# Nanobody replacements against a Ref family nuclease

The target is a Ref family recombination enhancement nuclease from Gammaproteobacteria.

Target sequence: MSRKQKTKTEKQHLADVAELGCIACRMDGFIEFGECQATPHHITTGKGMGEMRSDFETIPLCYEHHQGKTISVHGTPEKFRMTFGKETDLLELTKQDLKELRAQKIGG

Starting nanobody, numbered sequentially like the target: DVQLQASGGGSVQAGGSLRLSCVASQNLAFFEFIGWYRQVPGSQRERVALITKVFPLYAGSVEGRFTISRDNAKNSIYLQMNNLKPEDSAVYYCRALGLRVYWGQGTQVTVSS

Predicted complex (target, then binder):
Amino acid sequence: MSRKQKTKTEKQHLADVAELGCIACRMDGFIEFGECQATPHHITTGKGMGEMRSDFETIPLCYEHHQGKTISVHGTPEKFRMTFGKETDLLELTKQDLKELRAQKIGG
Amino acid sequence: DVQLQASGGGSVQAGGSLRLSCVASQNLAFFEFIGWYRQVPGSQRERVALITKVFPLYAGSVEGRFTISRDNAKNSIYLQMNNLKPEDSAVYYCRALGLRVYWGQGTQVTVSS
Repeated sequence: MSRKQKTKTEKQHLADVAELGCIACRMDGFIEFGECQATPHHITTGKGMGEMRSDFETIPLCYEHHQGKTISVHGTPEKFRMTFGKETDLLELTKQDLKELRAQKIGG
Repeated sequence: DVQLQASGGGSVQAGGSLRLSCVASQNLAFFEFIGWYRQVPGSQRERVALITKVFPLYAGSVEGRFTISRDNAKNSIYLQMNNLKPEDSAVYYCRALGLRVYWGQGTQVTVSS
């Protein structure tokens, strides 16, 4: 499998997304900010044939919510959508979180 | 410092209604998620309802019966609980996530058969 080389900006974006922590875990309740390690999940909702996935269209998910068997985007996509909302809605929330995270870093 | 104050609990008969209120000491716009959780003794707290800047979410067991809403001018969120069942009896907590997780104190809801 071949992947495009990532720019410095793309690498920083993915790192920022991961820093937010799993959005599904935070919605579920008992996770303080930063406690649930996450990796960026490239959203797939609404992509047409041949569309390239973008590192800028990622949401933070832990392993369980990314690929687990109970409720995850890959294992149980319809249950995930019903429980946590659409990927596009979660992406909008992630973009708002990134804006706030980046503003805090500039201020600090 | 963030403080959350929950109120509105009480005792009702099955089929009745209650409205919970949670007042925050901060503007609600500072929080990504604000919602209601409940706990029966000996169990973990579970999510009942959550309101985001984009959409609300509900636990399957309360969907269609409970409605979460917010009033930004009063820094408040509400949980309207209709058609209450004995299984809804629990201590209800409000929770907000901003820079960290903030919990309010509990308010008891008791639903009799």

All structures and effects come from computational prediction, and none has been confirmed by experiment.

## 1. Positions 32, 57 and 95

p.Glu32Gly + p.Leu57Gln + p.Arg95Ile is predicted to weaken binding relative to the starting nanobody, the initial reference. In that reference, binder Glu32 (CDR1) forms a salt bridge with target Arg26, Leu57 (CDR2) packs against target Met27 and Phe84, and Arg95 (CDR3) hydrogen-bonds to the target Gly29 backbone. The mutant has no reliable pose, perhaps because it gives up two polar links and a hydrophobic contact together.

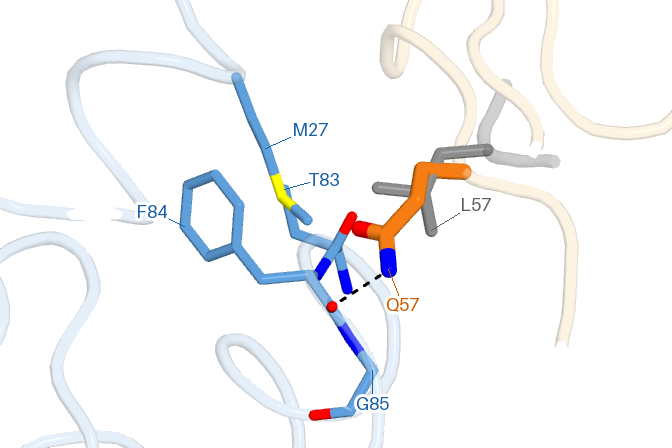
p.Leu57Gln near target Met27, Thr83 and Phe84, with the old side chain gray, the new one orange and target residues blue. The close-ups each come from a single predicted structure, whose polar contacts are dashed; the text goes by what most predictions agree on, which may be fewer bonds.

## 2. Positions 32 and 33

p.Glu32Asn + p.Phe33Asn gives a predicted loss, with no dependable placement of the binder. Binder Phe33 (CDR1) lies against target Arg26, Met27 and Leu93. Small, neutral asparagine probably replaces neither this ring nor the neighbouring salt bridge.

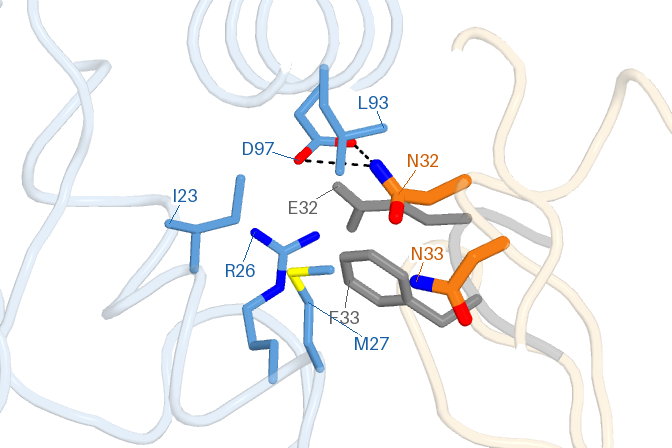
p.Glu32Asn + p.Phe33Asn near target Arg26, Met27 and Asp97.

## 3. Positions 33, 55 and 98

With p.Phe33Gln + p.Phe55Ile + p.Gly98Arg, predicted binding is greatly reduced and the pose is uncertain. Binder Phe55 (CDR2) covers target Met27, Phe84, Gly85 and Asp89, whereas Gly98 (CDR3) has no steady partner. Removing both rings that flank target Met27 may be costly, although the added arginine could also contribute.

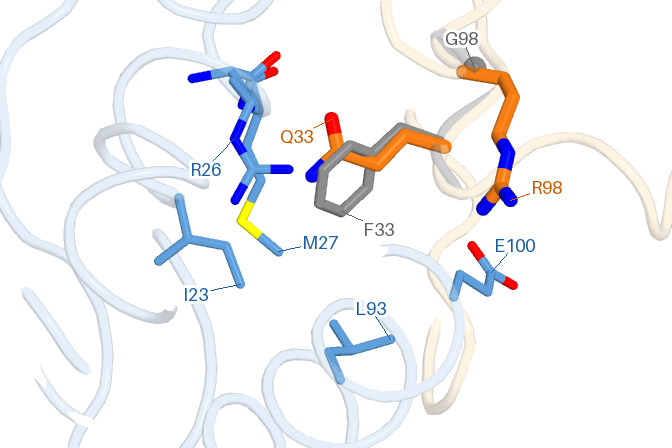
p.Phe33Gln + p.Gly98Arg laid onto the earlier pose, near target Met27, Leu93 and Glu100.

## 4. Positions 55 and 57

p.Phe55Val + p.Leu57Ile is predicted to weaken binding. Both original binder residues touch target Met27 and Phe84. Their replacements remain hydrophobic but branch close to the backbone, which may limit their reach; no trustworthy pose is available to check this.

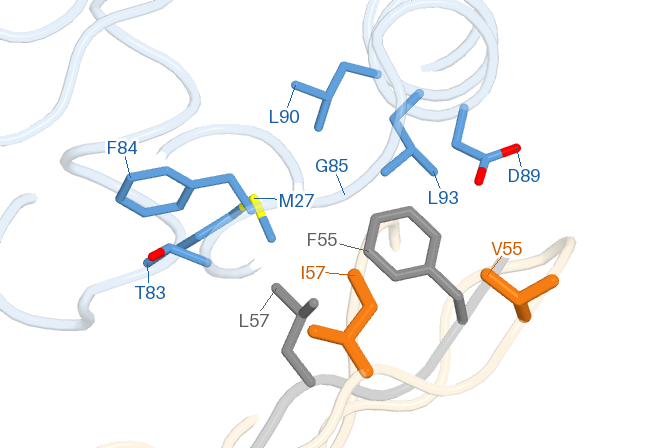
p.Phe55Val + p.Leu57Ile near target Met27, Phe84 and Asp89.

## 5. Positions 50 and 99

p.Leu50Tyr + p.Leu99Gly brings a predicted loss and an unresolved pose. Binder Leu50 (CDR2) rests on target Met27, while Leu99 (CDR3) only grazes target Gln104. Tyrosine may crowd the methionine, or glycine may loosen CDR3.

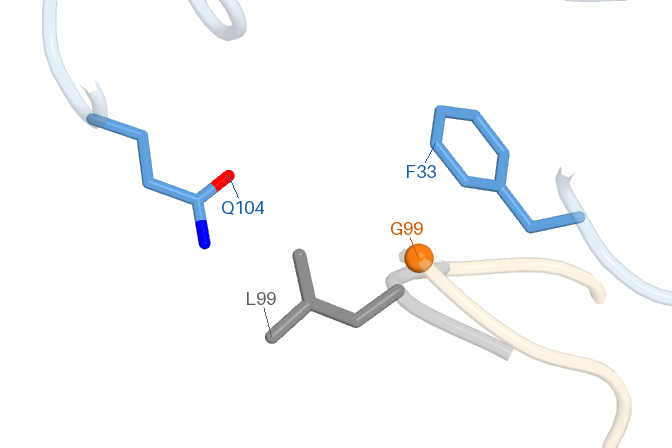
p.Leu99Gly laid onto the earlier pose, near target Phe33 and Gln104.

## 6. Positions 52 and 98

For p.Thr52Ile + p.Gly98Met, predicted binding is reduced. Binder Thr52 (CDR2) sits against target Leu93, and Gly98 makes no lasting contact. Both replacements add bulk, but without a reliable pose, crowding is only a conjecture.

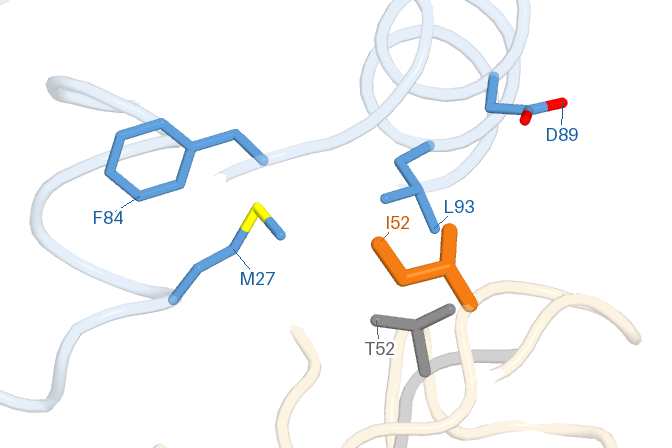
p.Thr52Ile near target Met27, Asp89 and Leu93.

## 7. Positions 33, 52 and 97

p.Phe33Tyr + p.Thr52Arg + p.Leu97Asn produces a large predicted loss and no credible pose. Tyrosine retains the binder's ring, but arginine puts a long, charged chain where threonine meets hydrophobic target Leu93, a plausible mismatch. The packing of binder Leu97 (CDR3) on target Arg26 is also at risk.

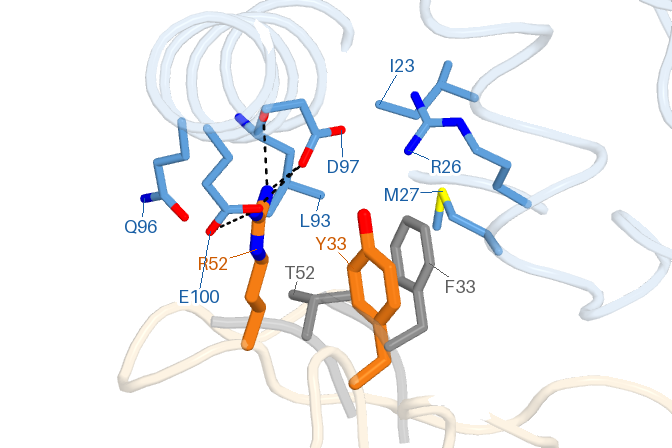
p.Phe33Tyr + p.Thr52Arg near target Arg26, Met27 and Leu93.

## 8. Positions 32 and 95

p.Glu32Ile + p.Arg95Thr leaves predicted binding essentially unchanged, and the starting design remains the reference. Binder Ile32 packs on target Gln96 and Asp97, Thr95 finds no steady partner, and binder Phe33 loses target Arg26. The salt bridge and the Arg95 hydrogen bond disappear, but so does the like-charge pairing of binder Glu32 with target Asp97, which may compensate.

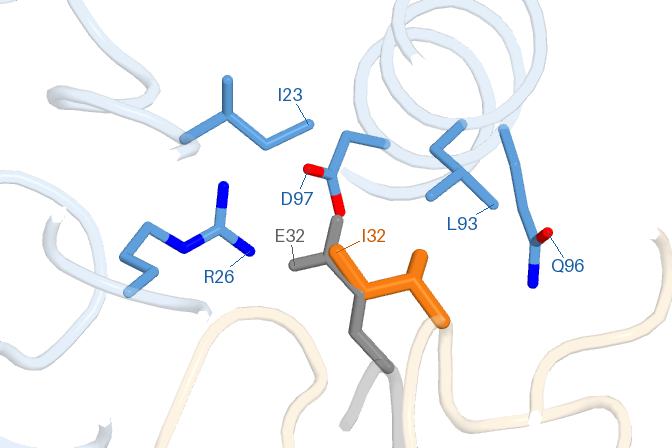
p.Glu32Ile near target Arg26, Gln96 and Asp97.

## 9. Positions 32 and 33

p.Glu32Gln + p.Phe33Tyr is predicted to strengthen binding and becomes the reference. Binder Gln32 gives up the salt bridge but hydrogen-bonds to target Gln96, Asp97 and the Leu93 backbone. Tyr33 keeps the packing on target Met27 and Leu93 and adds hydrogen bonds to target Arg26 and Asp97. The pair plausibly turns repulsion at the aspartate into attraction, though their shares cannot be separated.

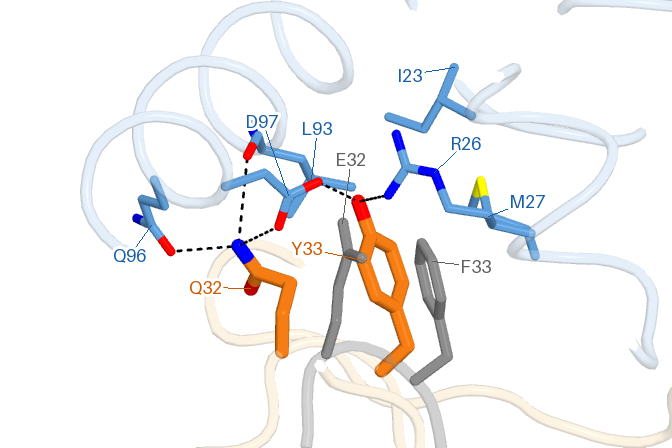
p.Glu32Gln + p.Phe33Tyr near target Arg26, Leu93, Gln96 and Asp97.

## 10. Positions 55 and 97

p.Phe55Leu + p.Leu97Ser yields a predicted gain and is carried forward. Of the target residues under binder Phe55, now Met27, Asp89 and Leu93, leucine keeps only Asp89. Ser97 relinquishes target Arg26, and binder Arg45 leaves target Phe30. These losses do not explain the result, but a new hydrogen bond from the binder Leu99 backbone to target Glu100 suggests that CDR3 settles better.

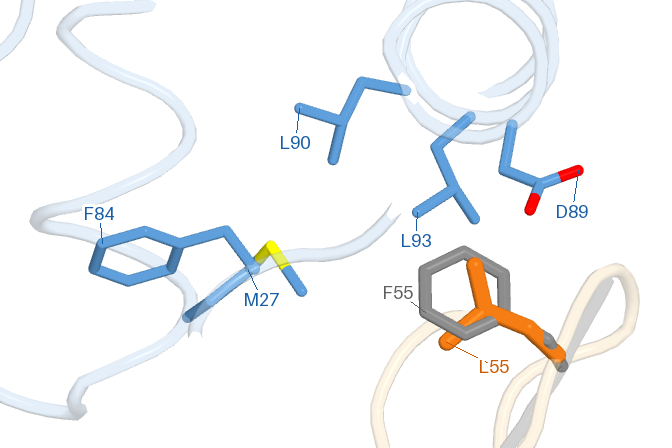
p.Phe55Leu near target Met27, Asp89 and Leu93.

## 11. Positions 34, 57 and 58

With p.Ile34Leu + p.Leu57Ile + p.Tyr58Glu, predicted binding is improved, making this mutant the reference. Binder position 34 (CDR1) has no steady contact before or after, Ile57 loses the packing on target Thr83 and Phe84, and Glu58 (CDR2) just brushes target Met27 and Thr83. Binder Val54 trades target Asp89 for Gln96, to which Gln32 no longer hydrogen-bonds. The contacts offer no clear explanation.

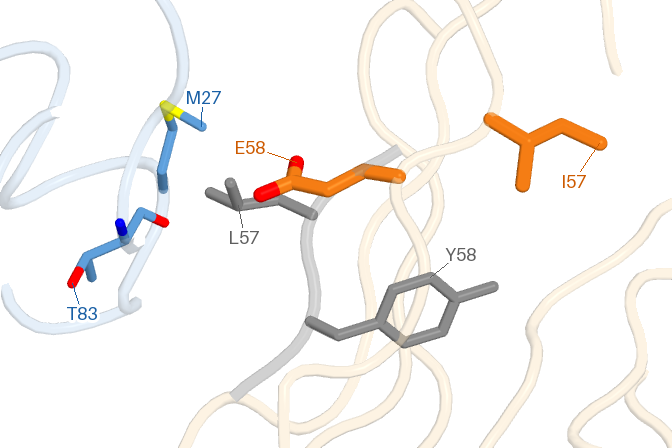
p.Leu57Ile + p.Tyr58Glu near target Met27 and Thr83, with the old binder laid onto the new pose.

## 12. Positions 33, 55 and 98

p.Tyr33Trp + p.Leu55Thr + p.Gly98Leu is predicted to weaken binding. Binder Trp33 reaches target Ile23 and Arg26 but lacks tyrosine's hydrogen bond to target Asp97, which Gln32 now bonds instead. Thr55 scarcely meets target Asp89, whereas Leu55 rests on it and on target Leu93. Leu98 packs on target Glu100, yet the binder Leu99 backbone bond to that residue is lost. The added packing apparently fails to compensate.

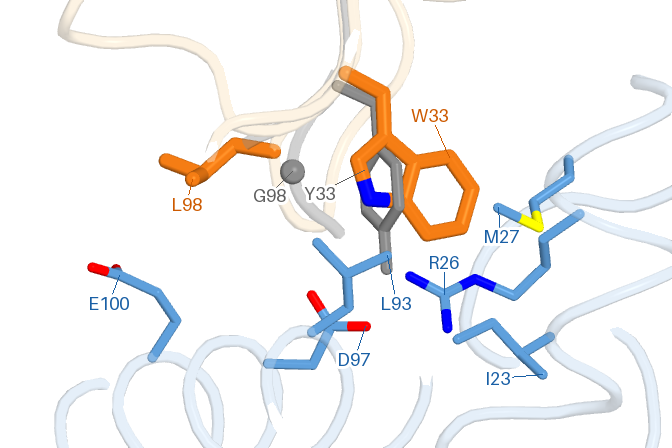
p.Tyr33Trp + p.Gly98Leu near target Ile23, Asp97 and Glu100.

## 13. Positions 33 and 52

p.Tyr33Arg + p.Thr52Glu causes a large predicted loss, and the binder cannot be placed reliably. Both original residues pack on target Leu93, and Tyr33 also covers target Met27. Charged side chains probably pay heavily to shed water against this hydrophobic surface.

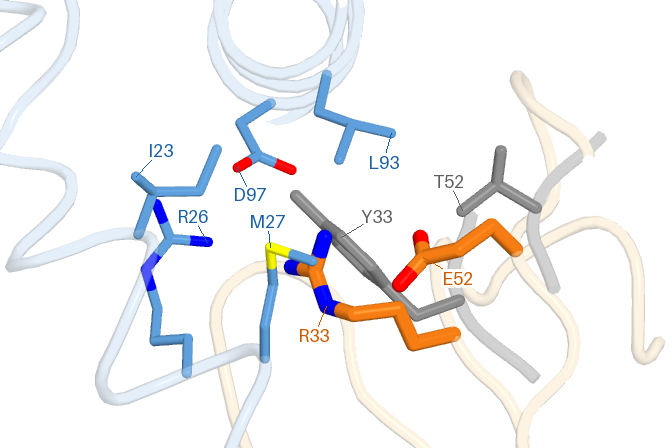
p.Tyr33Arg + p.Thr52Glu near target Met27, Leu93 and Asp97.

## 14. Positions 99 and 101

p.Leu99Ser + p.Val101Leu makes no appreciable difference to predicted binding and is not retained. Binder Ser99 gives up packing on target Asp97 and Leu101, keeps the backbone bond to target Glu100, and adds hydrogen bonds to target Glu100, Gln104 and the Phe33 backbone. Binder Leu101 (CDR3) keeps target Glu32 and reaches target Gly29. Lost CDR1 contacts with target Leu93 may offset these additions.

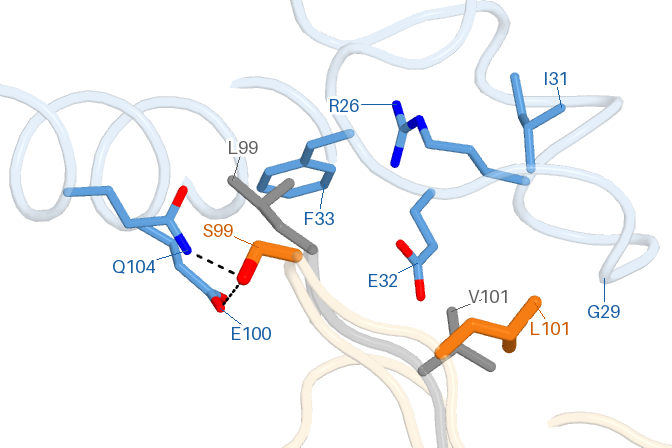
p.Leu99Ser + p.Val101Leu near target Glu32, Phe33, Glu100 and Gln104.

## 15. Positions 32 and 33

After p.Gln32Pro + p.Tyr33Glu, predicted binding is sharply reduced and no pose is convincing. Proline cannot reproduce binder Gln32's hydrogen bond to the target Leu93 backbone. Glutamate removes the ring and would probably repel target Asp97.

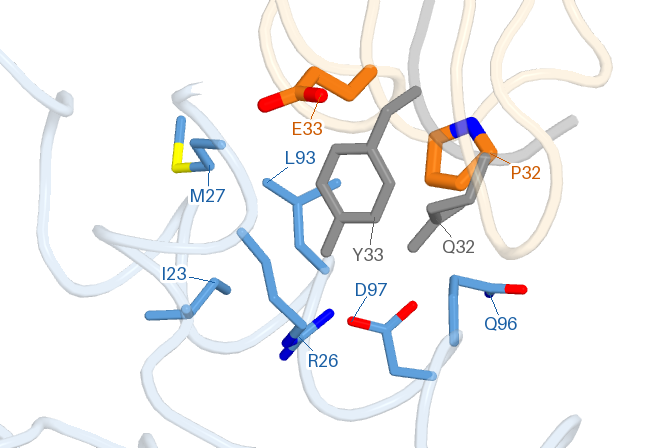
p.Gln32Pro + p.Tyr33Glu near target Met27, Leu93 and Asp97.

## 16. Positions 33, 55 and 99

p.Tyr33Phe + p.Leu55Gly + p.Leu99Arg gives a predicted loss, and the pose shifts. Binder Phe33 contacts target Ile23, Arg26 and Met27 but not Leu93 or Asp97, and Gly55 has no steady contact. Arg99 gains a salt bridge with target Glu100 while abandoning target Leu101. The new charge pair seems insufficient to repay the lost packing and tyrosine hydroxyl.

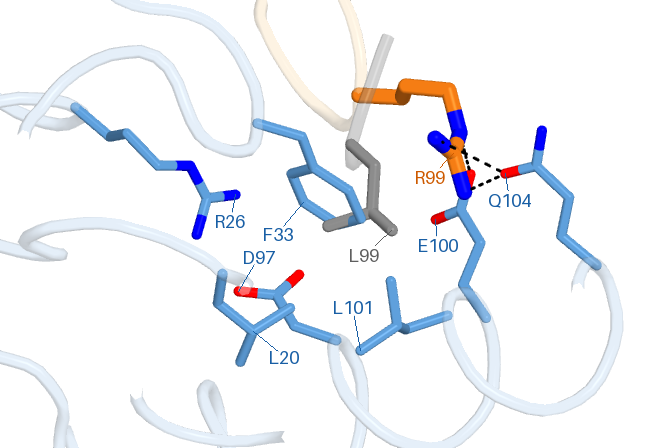
p.Leu99Arg near target Phe33, Glu100 and Gln104.

## 17. Positions 50, 98 and 101

p.Leu50Tyr + p.Gly98Val + p.Val101Leu is predicted to weaken binding substantially. Binder Tyr50 still meets target Met27, Val98 packs on target Glu100, and Leu101 adds target Phe30. However, binder Tyr33 loses target Met27, and the hydrogen bonds from Gln32 to the target Leu93 backbone and from the Leu99 backbone to target Glu100 vanish. Extra bulk may displace these established contacts.

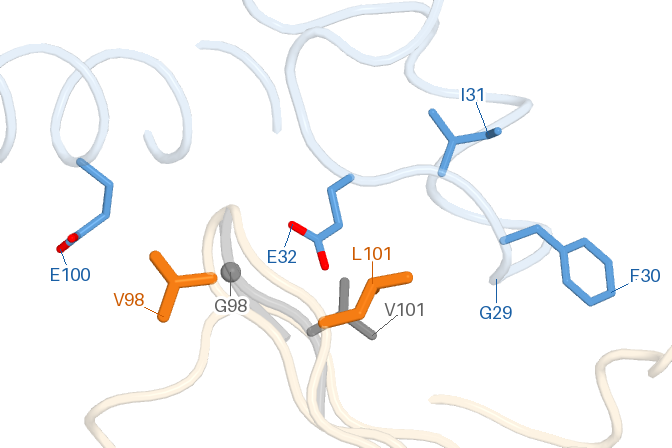
p.Gly98Val + p.Val101Leu near target Phe30, Glu32 and Glu100.

## 18. Positions 50 and 99

p.Leu50Phe + p.Leu99Thr results in a large predicted loss. Binder Phe50 stays on target Met27, while Thr99 keeps its backbone bond but exchanges target Asp97 and Leu101 for Gln104. Serine sheds the same packing in mutant 14 without a net predicted loss, so the ring at position 50 is the likelier cause, although the contacts show no clear fault.

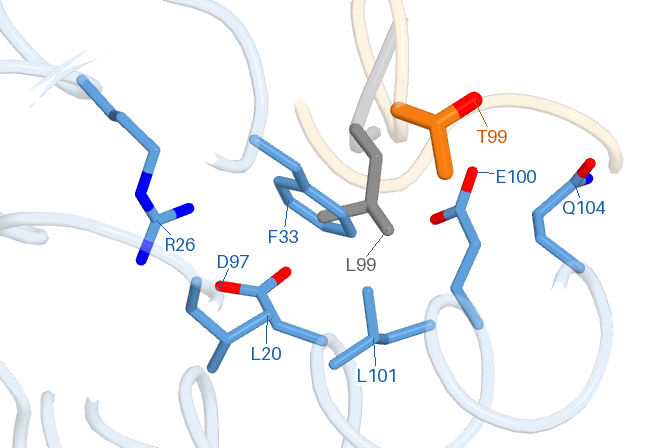
p.Leu99Thr near target Phe33, Glu100 and Gln104.

## The resulting design

Mutant 11 is the best overall, with a confidently modelled interface and much stronger predicted binding than the start. It carries p.Glu32Gln + p.Phe33Tyr + p.Ile34Leu + p.Phe55Leu + p.Leu57Ile + p.Tyr58Glu + p.Leu97Ser.

Final sequence: DVQLQASGGGSVQAGGSLRLSCVASQNLAFFQYLGWYRQVPGSQRERVALITKVLPIEAGSVEGRFTISRDNAKNSIYLQMNNLKPEDSAVYYCRASGLRVYWGQGTQVTVSS

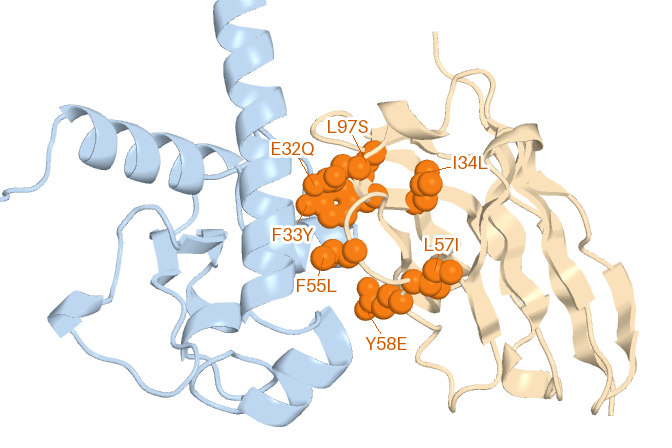
The final complex, with the target pale blue, the binder pale orange and side chains that differ from the start as orange spheres.

## What the predictions favor

Since no replacement is tested alone, these preferences are inferences. The interface centres on target Met27, Leu93 and Asp97. The predictions favor neutral glutamine at binder position 32, beside a tyrosine at 33 that covers the two hydrophobic residues and hydrogen-bonds to the aspartate. Modestly sized binder residues complete the patch: Leu50 on target Met27, and Thr52, Val54 and Leu55 on target Leu93.

Around this core, binder Arg47 pairs with target Asp28, while Tyr37 and Arg95 hydrogen-bond to the target backbone at Met27 and Arg26. In CDR3, the favored arrangement is Gly98 followed by a residue whose backbone bonds to target Glu100, with leucine retained and serine apparently tolerated.

The features to avoid, each seen only in mutants with predicted losses, are a nonaromatic residue at binder position 33, a ring at 50, bulk or charge at 52, a β-branched residue or glycine at 55, and added bulk at 98.